# Fitting a minibinder to a fungal alpha/beta hydrolase fold

This site asks a binder to cover a broad, largely hydrophobic surface while satisfying the polar groups within it, including an arginine, a tyrosine and the backbone of an exposed beta strand. It belongs to an alpha/beta hydrolase fold-3 domain-containing protein from Verticillium longisporum. All structures and binding outcomes here are computed predictions, not laboratory measurements.

Target sequence: MGKKPGSEADAHQLRAWFEGFMGNVMRTLPYPEHIHETKIPIQAPDGTIITLHRFATREMAESPTPQPAVLHVHGGGMISSSVSLYAPAIANYVARAGLPFFSVEYRLAPEHPGDGSVTDVYAALGYLSAHAAEWNVDPARLAVMGDSAGGGLAAGAALLA

Starting binder: DDDDDFADEFLSLFDVAIDFLLKAFEAPVDGDDTLEPSGGVTVEVLEDDDDGEVRVLEFKDENGNTVTVILLPRDKPAPLVLVVESPP

This is the structural model for those sequences.
């Protein structure tokens, strides 16, 4: 694991460093058995198709009772990371909480600048709320959770909704 | 090593957040002074907007990890927001 770049480093250098760092961390996590990932194409407000990833057990998906759910927003300073990088942690969240998690592959700066990341999270929340029944989710029991920079996006999206 | 320690803290932060989330799904958390979780977790009310029905709570564990809970009006699709952070 290399040293964190200095404050003058550009966004791509910080991205590479963080993804290497977090990749090492995530590789230490065993991936829990029976957590399945399903990719769900959704439309962002600008018409771009982005991906929402459902992490759940078969039992959650097939339960006769709609499940509570969490929309999860990964960290990485809005410039780095992905759902696939965080997948081991997200799967452990499902196993520990006993409920499904949905993680949005929001677009990153600098390629998608401005409020683009929070707008993508907002679209994911709207989709999950409106389409909850399709995924055996109780729309009255939704939460949004974010790690680090993902927390700001989570709060922003929830307030926009 | 350092990577293993970070991963353990990462999941420990989540355990605090999920315990609160599961309780909140059963009943909304009131932002008053009676919110005193056990287990070495402290709580501080950062914002209490009675008119707007927004409350901001900060839970801090013995390791300096924080969970910030934002309680929004119930007509929002996700009135419960959790932000999980480790100390720098």
């Amino acid at each position: 694991m290399g040293k964190k770049p200095g404050s003058e480093a550009d966004a791509h250098q910080l991205r590479a460093w963080f993804e290497g760092f977090m990749g090492n961390v995530m590789r230490t996590l065993p991936y829990p058995e029976h957590i399945h990932e399903t990719k769900i194409p959704i439309q962002a407000p600008d018409g771009t198709i982005i991906t929402l990833h459902r992490f759940a057990t078969r039992e959650m998906a097939e339960s006769p009772t709609p499940q509570p759910a969490v929309l999860h927003v990964h960290g990485g300073g809005m410039i780095s990371s992905s759902v696939s990088l965080y997948a081991p942690a997200i799967a452990n969240y499902v196993a520990r909480a006993g409920l499904p998690f949905f993680s949005v592959e929001y677009r990153l700066a600098p390629e998608h600048p401005g409020d683009g990341s929070v707008t993508d999270v907002y679209a994911a929340l709207g989709y999950l709320s409106a389409h909850a029944a399709e995924w055996n989710v109780d729309p009255a029991r939704l939460a949004v959770m974010g790690d680090s920079a993902g927390g700001g996006l989570a709060a922003g999206a929830a307030l926009l909704a | 090593d350092d990577d293993d320690d970070f991963a353990d803290e990462f999941l420990s932060l989540f355990d605090v957040a999920i315990d609160f989330l599961l309780k909140a799904f059963e009943a909304p958390v009131d932002g008053d002074d009676t919110l005193e979780p056990s287990g070495g977790v402290t709580v501080e009310v950062l914002e209490d907007d009675d008119d707007g029905e927004v409350r901001v709570l900060e839970f801090k564990d013995e390791n300096g990890n924080t969970v910030t809970v934002i309680l929004l009006p119930r007509d929002k699709p996700a009135p419960l927001v959790l932000v999980v952070e480790s100390p720098p």

The 88-residue binder lays its first helix against the target's helices and pairs its fourth strand with the target strand around Val144. Each step mutates the template, meaning the best design so far. Mutations always belong to the binder, and target residues are identified as such.

## Step 1: Leu11Thr and Leu72Asn

Leu11Thr with Leu72Asn scores below the starting template. Helix residue Leu11 reaches target Leu29, Asn92, Tyr93 and Arg96, whereas threonine only grazes Leu29. At loop position 72, asparagine trades contact with target Ala158 and Leu159 for a backbone hydrogen bond to Leu142, and the binder shifts. Lost hydrophobic packing probably outweighs that bond.

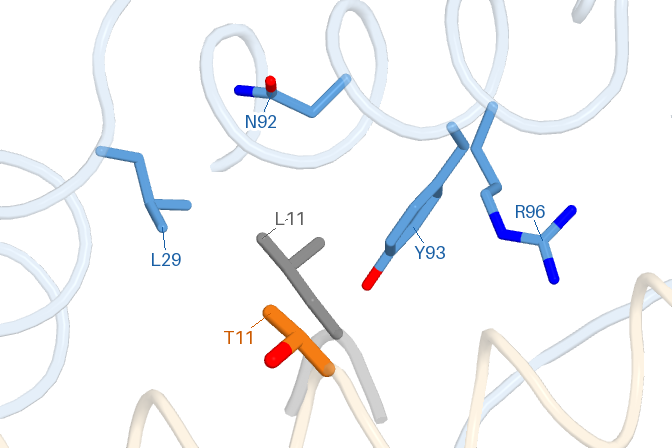
Leu11Thr, with the old side chain gray, the new one orange, and target Leu29, Asn92, Tyr93 and Arg96 blue. Each close-up shows one of several predicted models, with close polar atoms joined by dashes; some don't hold up in repeat predictions, and the text doesn't count them.

## Step 2: Asp4Glu and Phe14Gln

Asp4Glu plus Phe14Gln is superior by the score and becomes the template. Position 4 still rests against target Thr28. Glutamine gives up the ring's contacts with target Ala97, Phe101 and Met145, but stays against Tyr93 and hydrogen-bonds to Arg96 and the Ala89 backbone. An amide plausibly suits this partly polar patch, although neither mutation is tested alone.

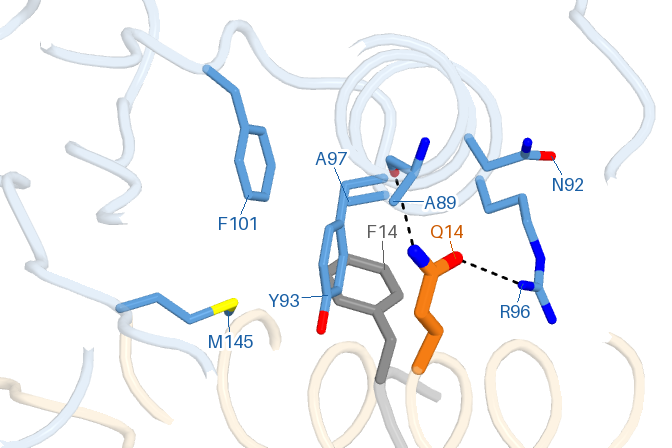
Phe14Gln among target Ala89, Tyr93, Arg96, Phe101 and Met145.

## Step 3: Asp3Phe and Pro88Phe

With Asp3Phe and Pro88Phe, the design scores above the template, and both are carried forward. Asp3 meets only target Asn24, while phenylalanine adds Phe21 and Val25. At the binder's far end, where proline has no stable partner, Phe88 nestles against target Phe18, Phe21 and Met22 and makes a backbone hydrogen bond to Ser148. Both rings appear to cover exposed hydrophobic surface.

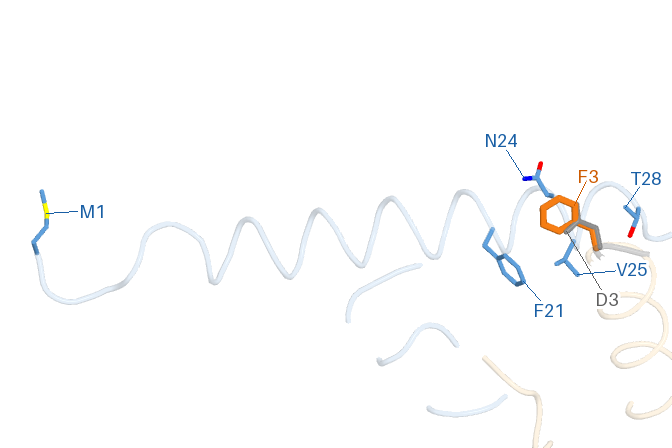
Asp3Phe beside target Phe21, Asn24 and Val25.

## Step 4: Ile18Trp and Ala78Met

Ile18Trp and Ala78Met together score far below the template. Tryptophan extends from the helix to target Phe101 and Met145, and methionine in the loop adds target Val144. However, binder Leu11 and Gln14 lose hydrogen bonds to target Arg96 and Ala89, respectively. The added bulk may unsettle neighbouring interactions even as it makes new ones.

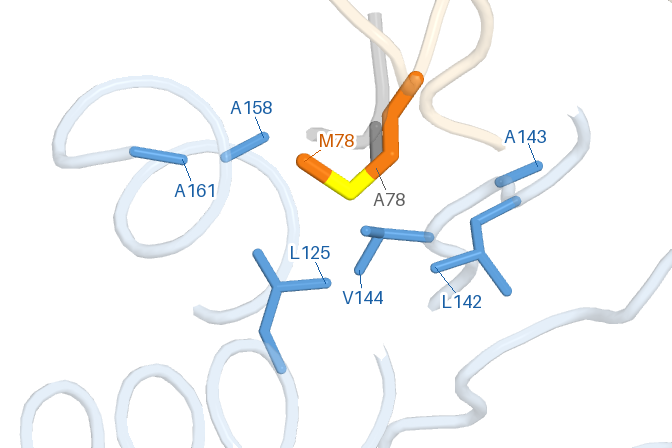
Ala78Met near target Leu125, Leu142, Ala143 and Val144.

## Step 5: Phe6Leu and Leu82Ile

Phe6Leu with Leu82Ile scores about level with the template, which stays. Leucine preserves the ring's contacts with target Phe21 and Val25. Ile82 still touches target Met145 and pairs with Val144 and Gly146. Both swaps conserve hydrophobic character, which seems sufficient here.

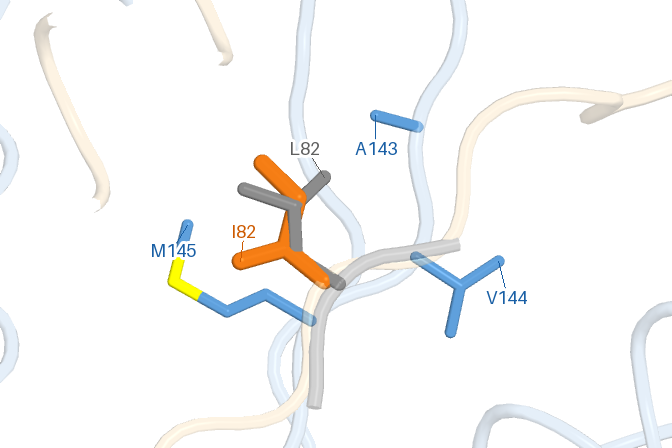
Leu82Ile alongside target Ala143, Val144 and Met145.

## Step 6: Asp15Glu and Leu82Phe

Asp15Glu and Leu82Phe leave the score essentially unchanged and are not kept. The longer acid retains the salt bridge to target Arg96. Phe82 adds target Ala143 while preserving the strand pairing. Those hydrogen bonds use backbone atoms, which may explain why position 82 accepts differently shaped hydrophobic side chains.

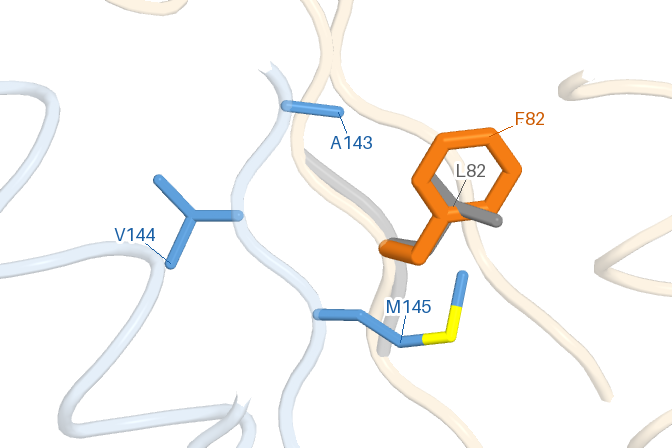
Leu82Phe with target Ala143, Val144 and Met145.

## Step 7: Gln14Glu and Ile18Tyr

The combination of Gln14Glu and Ile18Tyr is far inferior by the score. Glutamate stays against target Tyr93 but loses the hydrogen bonds to Ala89 and Arg96. Unlike an amide, a carboxylate cannot donate to a backbone carbonyl. Tyr18 meets the same target residues as isoleucine, Tyr93, Arg96 and Ala97, though its bulk may share the blame.

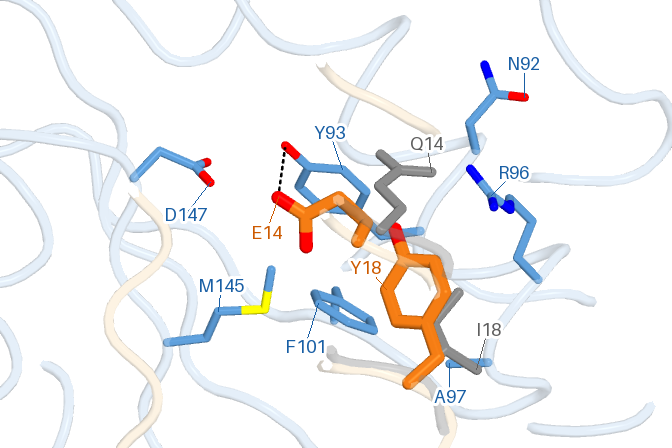
Ile18Tyr and Gln14Glu near target Tyr93, Arg96 and Ala97.

## Step 8: Phe3Asp and Gln14Leu

Phe3Asp and Gln14Leu put the score far below the template's. Aspartate leaves target Phe21, Asn24 and Val25 for Thr28. Leu14 touches target Tyr93 and Met145, but its side chain cannot form glutamine's hydrogen bonds. Lost aromatic packing and lost polar pairing could both contribute.

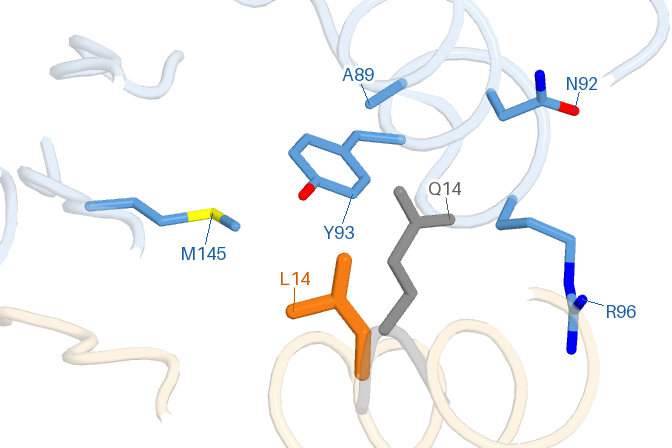
Gln14Leu among target Ala89, Tyr93, Arg96 and Met145.

## Step 9: Gln14Asn and Val81Trp

Gln14Asn paired with Val81Trp is greatly inferior by the score. The shorter amide bonds to target Tyr93 instead of Ala89 and Arg96. On the strand, Val81 fits against target Ala154 and Ala155, whereas tryptophan finds no lasting contact. The binder also shifts, perhaps because the large ring cannot fit there.

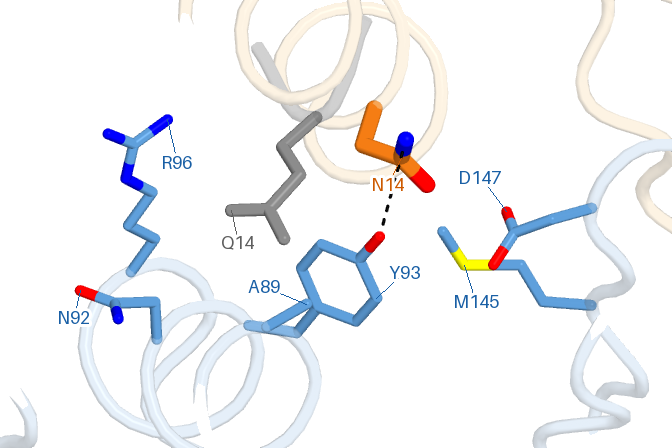
Gln14Asn with target Ala89, Tyr93, Arg96 and Met145.

## Step 10: Ala17Lys and Ile70Leu

Carrying Ala17Lys and Ile70Leu, the design scores far below the template. Ala17 hardly reaches the target, while lysine hydrogen-bonds to target Tyr93 and Gly146 and forms a salt bridge with Asp147. Leu70, on the third strand, gains target Leu159. Meanwhile, binder Val84 loses its backbone pairing with target Ser148. Weakened pairing and the cost of burying a charge may outweigh the gains.

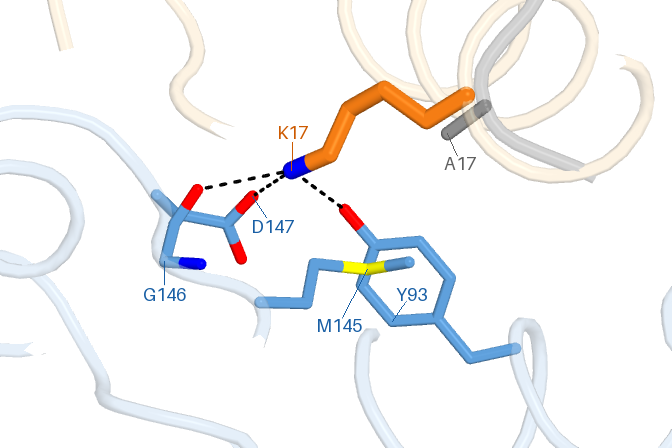
Ala17Lys beside target Tyr93, Met145, Gly146 and Asp147.

## Step 11: Leu11Trp and Ala78Ile

Leu11Trp with Ala78Ile is inferior by the score. Tryptophan keeps target Leu29 and gains Val25, Met26, Thr28 and Ala89, but abandons Asn92 and Arg96. Ile78 adds target Val144. As in step 4, enlarging side chains coincides with binder Gln14 losing its bond to target Ala89, a possible cause of the decline.

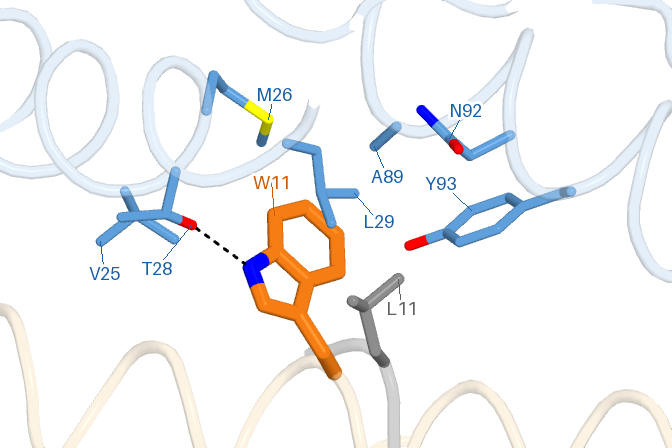
Leu11Trp among target Val25, Met26, Thr28, Leu29 and Ala89.

## Step 12: Leu21Ile and Leu22Phe

After Leu21Ile and Leu22Phe, the score falls far below the template's. Helix residue Leu21 sits against target Val70 and Met145, which isoleucine only brushes. Phe22 firms up a faint contact with target Ala97. Branching nearer the backbone may spoil the fit at 21, but these modest changes do not fully explain so large a drop.

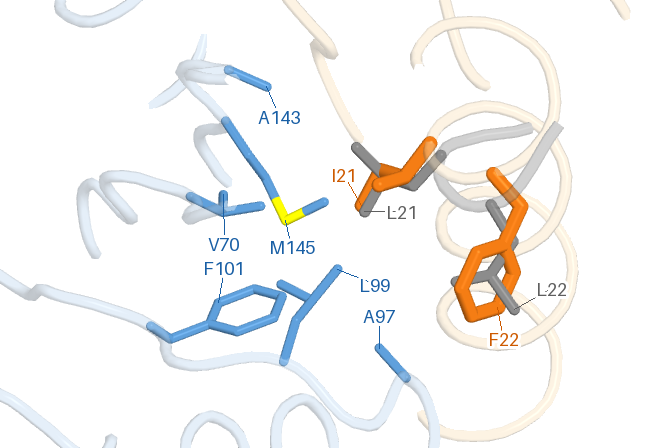
Leu21Ile and Leu22Phe near target Val70, Ala97, Leu99 and Met145.

## Step 13: Phe10Leu and Leu80Phe

Phe10Leu plus Leu80Phe scores above the template and replaces it. Phe10 leans on target Met22 and Met26, whereas leucine merely skims Val25 and Met26. Phe80 keeps leucine's contact with target Ala143 and its backbone pairing with Val144. The contacts do not account for the gain or reveal which mutation supplies it.

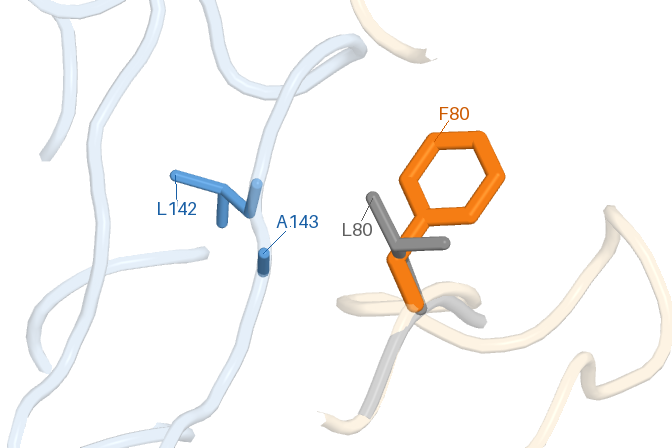
Leu80Phe next to target Leu142 and Ala143.

## Step 14: Ile18Val and Ser86Leu

Ile18Val and Ser86Leu roughly tie with the new template and are not adopted. Valine retains target Tyr93, Arg96 and Ala97, and Leu86 in the terminal loop makes firmer contact with target Asp147. Binder Gln14 loses its hydrogen bond to target Arg96, suggesting that this particular bond is dispensable.

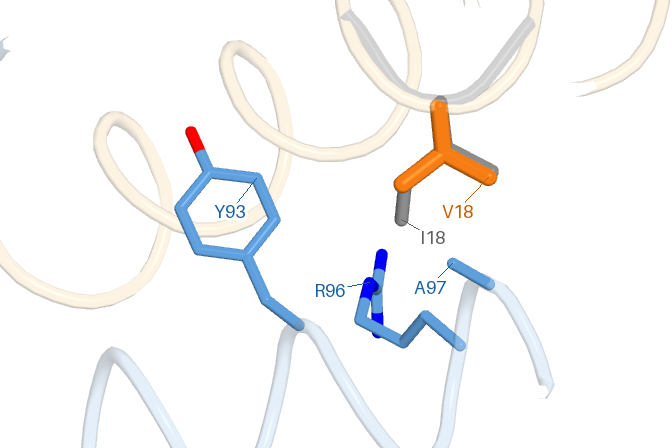
Ile18Val facing target Tyr93, Arg96 and Ala97.

## Step 15: Phe6Asp and Ile18Val

When Phe6Asp accompanies Ile18Val, the design scores below the template. Aspartate keeps target Val25 but loses Phe21, and Val18 now holds only target Ala97. Since valine is tolerated in step 14, the likelier cause is placing a charge against the hydrophobic patch at position 6.

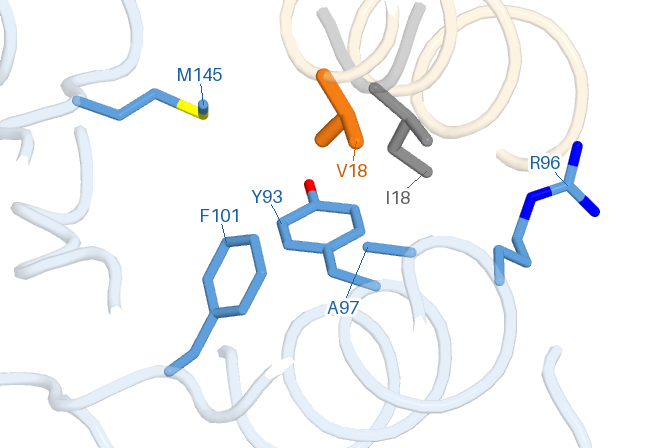
Ile18Val with target Tyr93, Arg96, Ala97, Phe101 and Met145.

## Step 16: Ala7Gly and Ser86Leu

Ala7Gly with Ser86Leu makes no clear difference to the score, so the template stands. Removing alanine's methyl group loosens contact with target Leu29. Leu86, like serine, touches the target only lightly here. Neither side chain appears to contribute much.

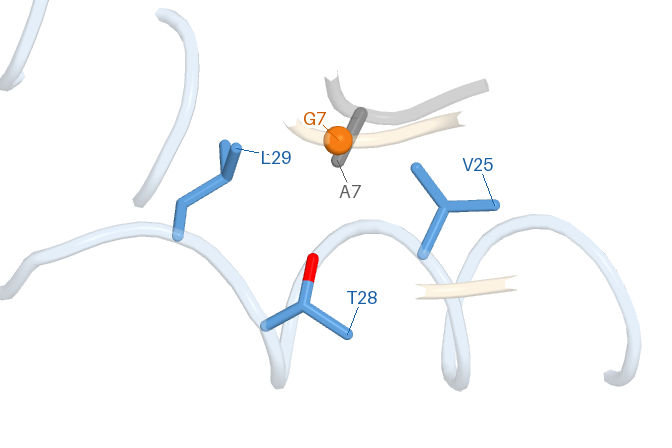
Ala7Gly opposite target Val25, Thr28 and Leu29.

## Step 17: Asp2Glu and Ile18Val

Asp2Glu and Ile18Val score on a par with the template and are left behind. Glutamate reaches target Phe21, where aspartate has no consistent partner. Valine preserves contact with target Tyr93, Arg96 and Ala97, again suggesting that a compact aliphatic side chain suffices at 18.

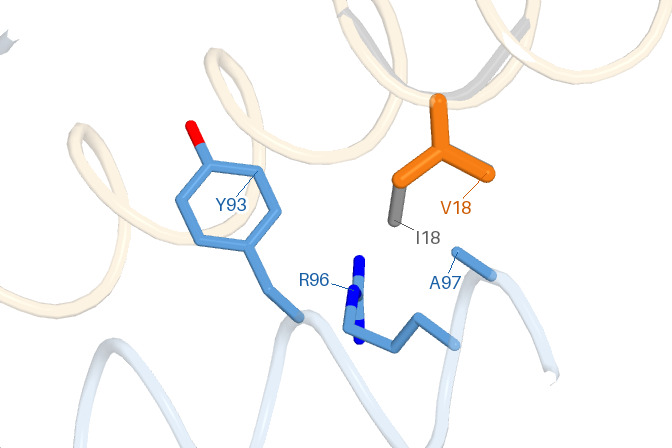
Ile18Val beside target Tyr93, Arg96 and Ala97.

## Step 18: Phe6Glu and Gln14Asn

Phe6Glu combined with Gln14Asn is far inferior by the score. Once more, an acid at 6 loses target Phe21. Asn14 touches target Tyr93 and Met145 without bonding to Ala89 or Arg96, probably because it is too short. Both losses echo earlier steps, but their shares cannot be separated.

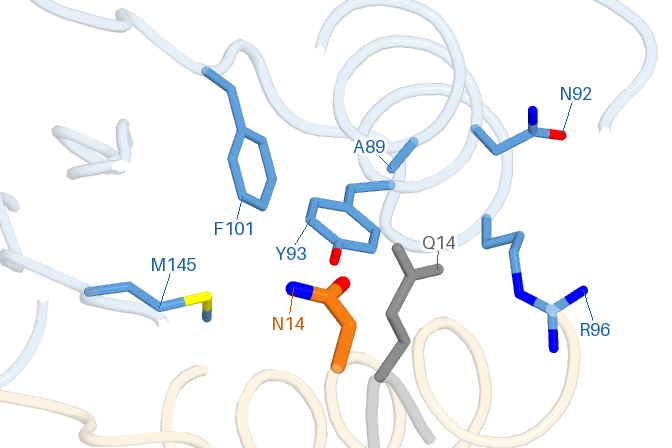
Gln14Asn near target Ala89, Tyr93, Arg96 and Met145.

## The final design and what the target wants

The best design comes from step 13 and scores far above the start. It carries Asp3Phe, Asp4Glu, Phe10Leu, Phe14Gln, Leu80Phe and Pro88Phe.

Final binder: DDFEDFADELLSLQDVAIDFLLKAFEAPVDGDDTLEPSGGVTVEVLEDDDDGEVRVLEFKDENGNTVTVILLPRDKPAPFVLVVESPF

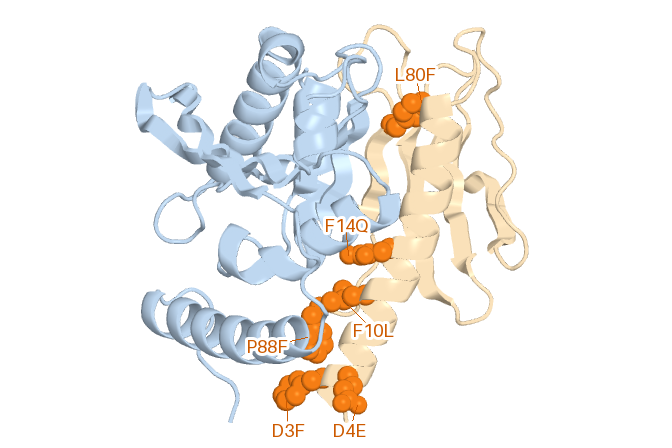
The final complex, with the target pale blue, the binder pale orange and side chains that differ from the start as orange spheres.

Because mutations come in pairs, preferences at single positions remain inferences. The predictions favor hydrophobic cover around target Phe21, supplied by phenylalanines at binder positions 3 and 88 and phenylalanine or leucine at 6. Along the binder helix, they favor leucine at 11 and 21, isoleucine or valine at 18, and glutamine at 14, whose amide reaches the target's Ala89 backbone. Either acid at 15 can pair with target Arg96.

The binder strand holds on through backbone hydrogen bonds at 80, 82 and 84, with latitude for hydrophobic side chains at 82. Phe80 is favored together with Leu10, and positions 78 and 81 fare best in designs that keep them small.

The predictions argue against acids at 6, lysine at 17, large aromatics at 11, 18 or 81, and replacing Gln14. Extra contacts seem to offer little when they displace the packing and hydrogen bonds already in place.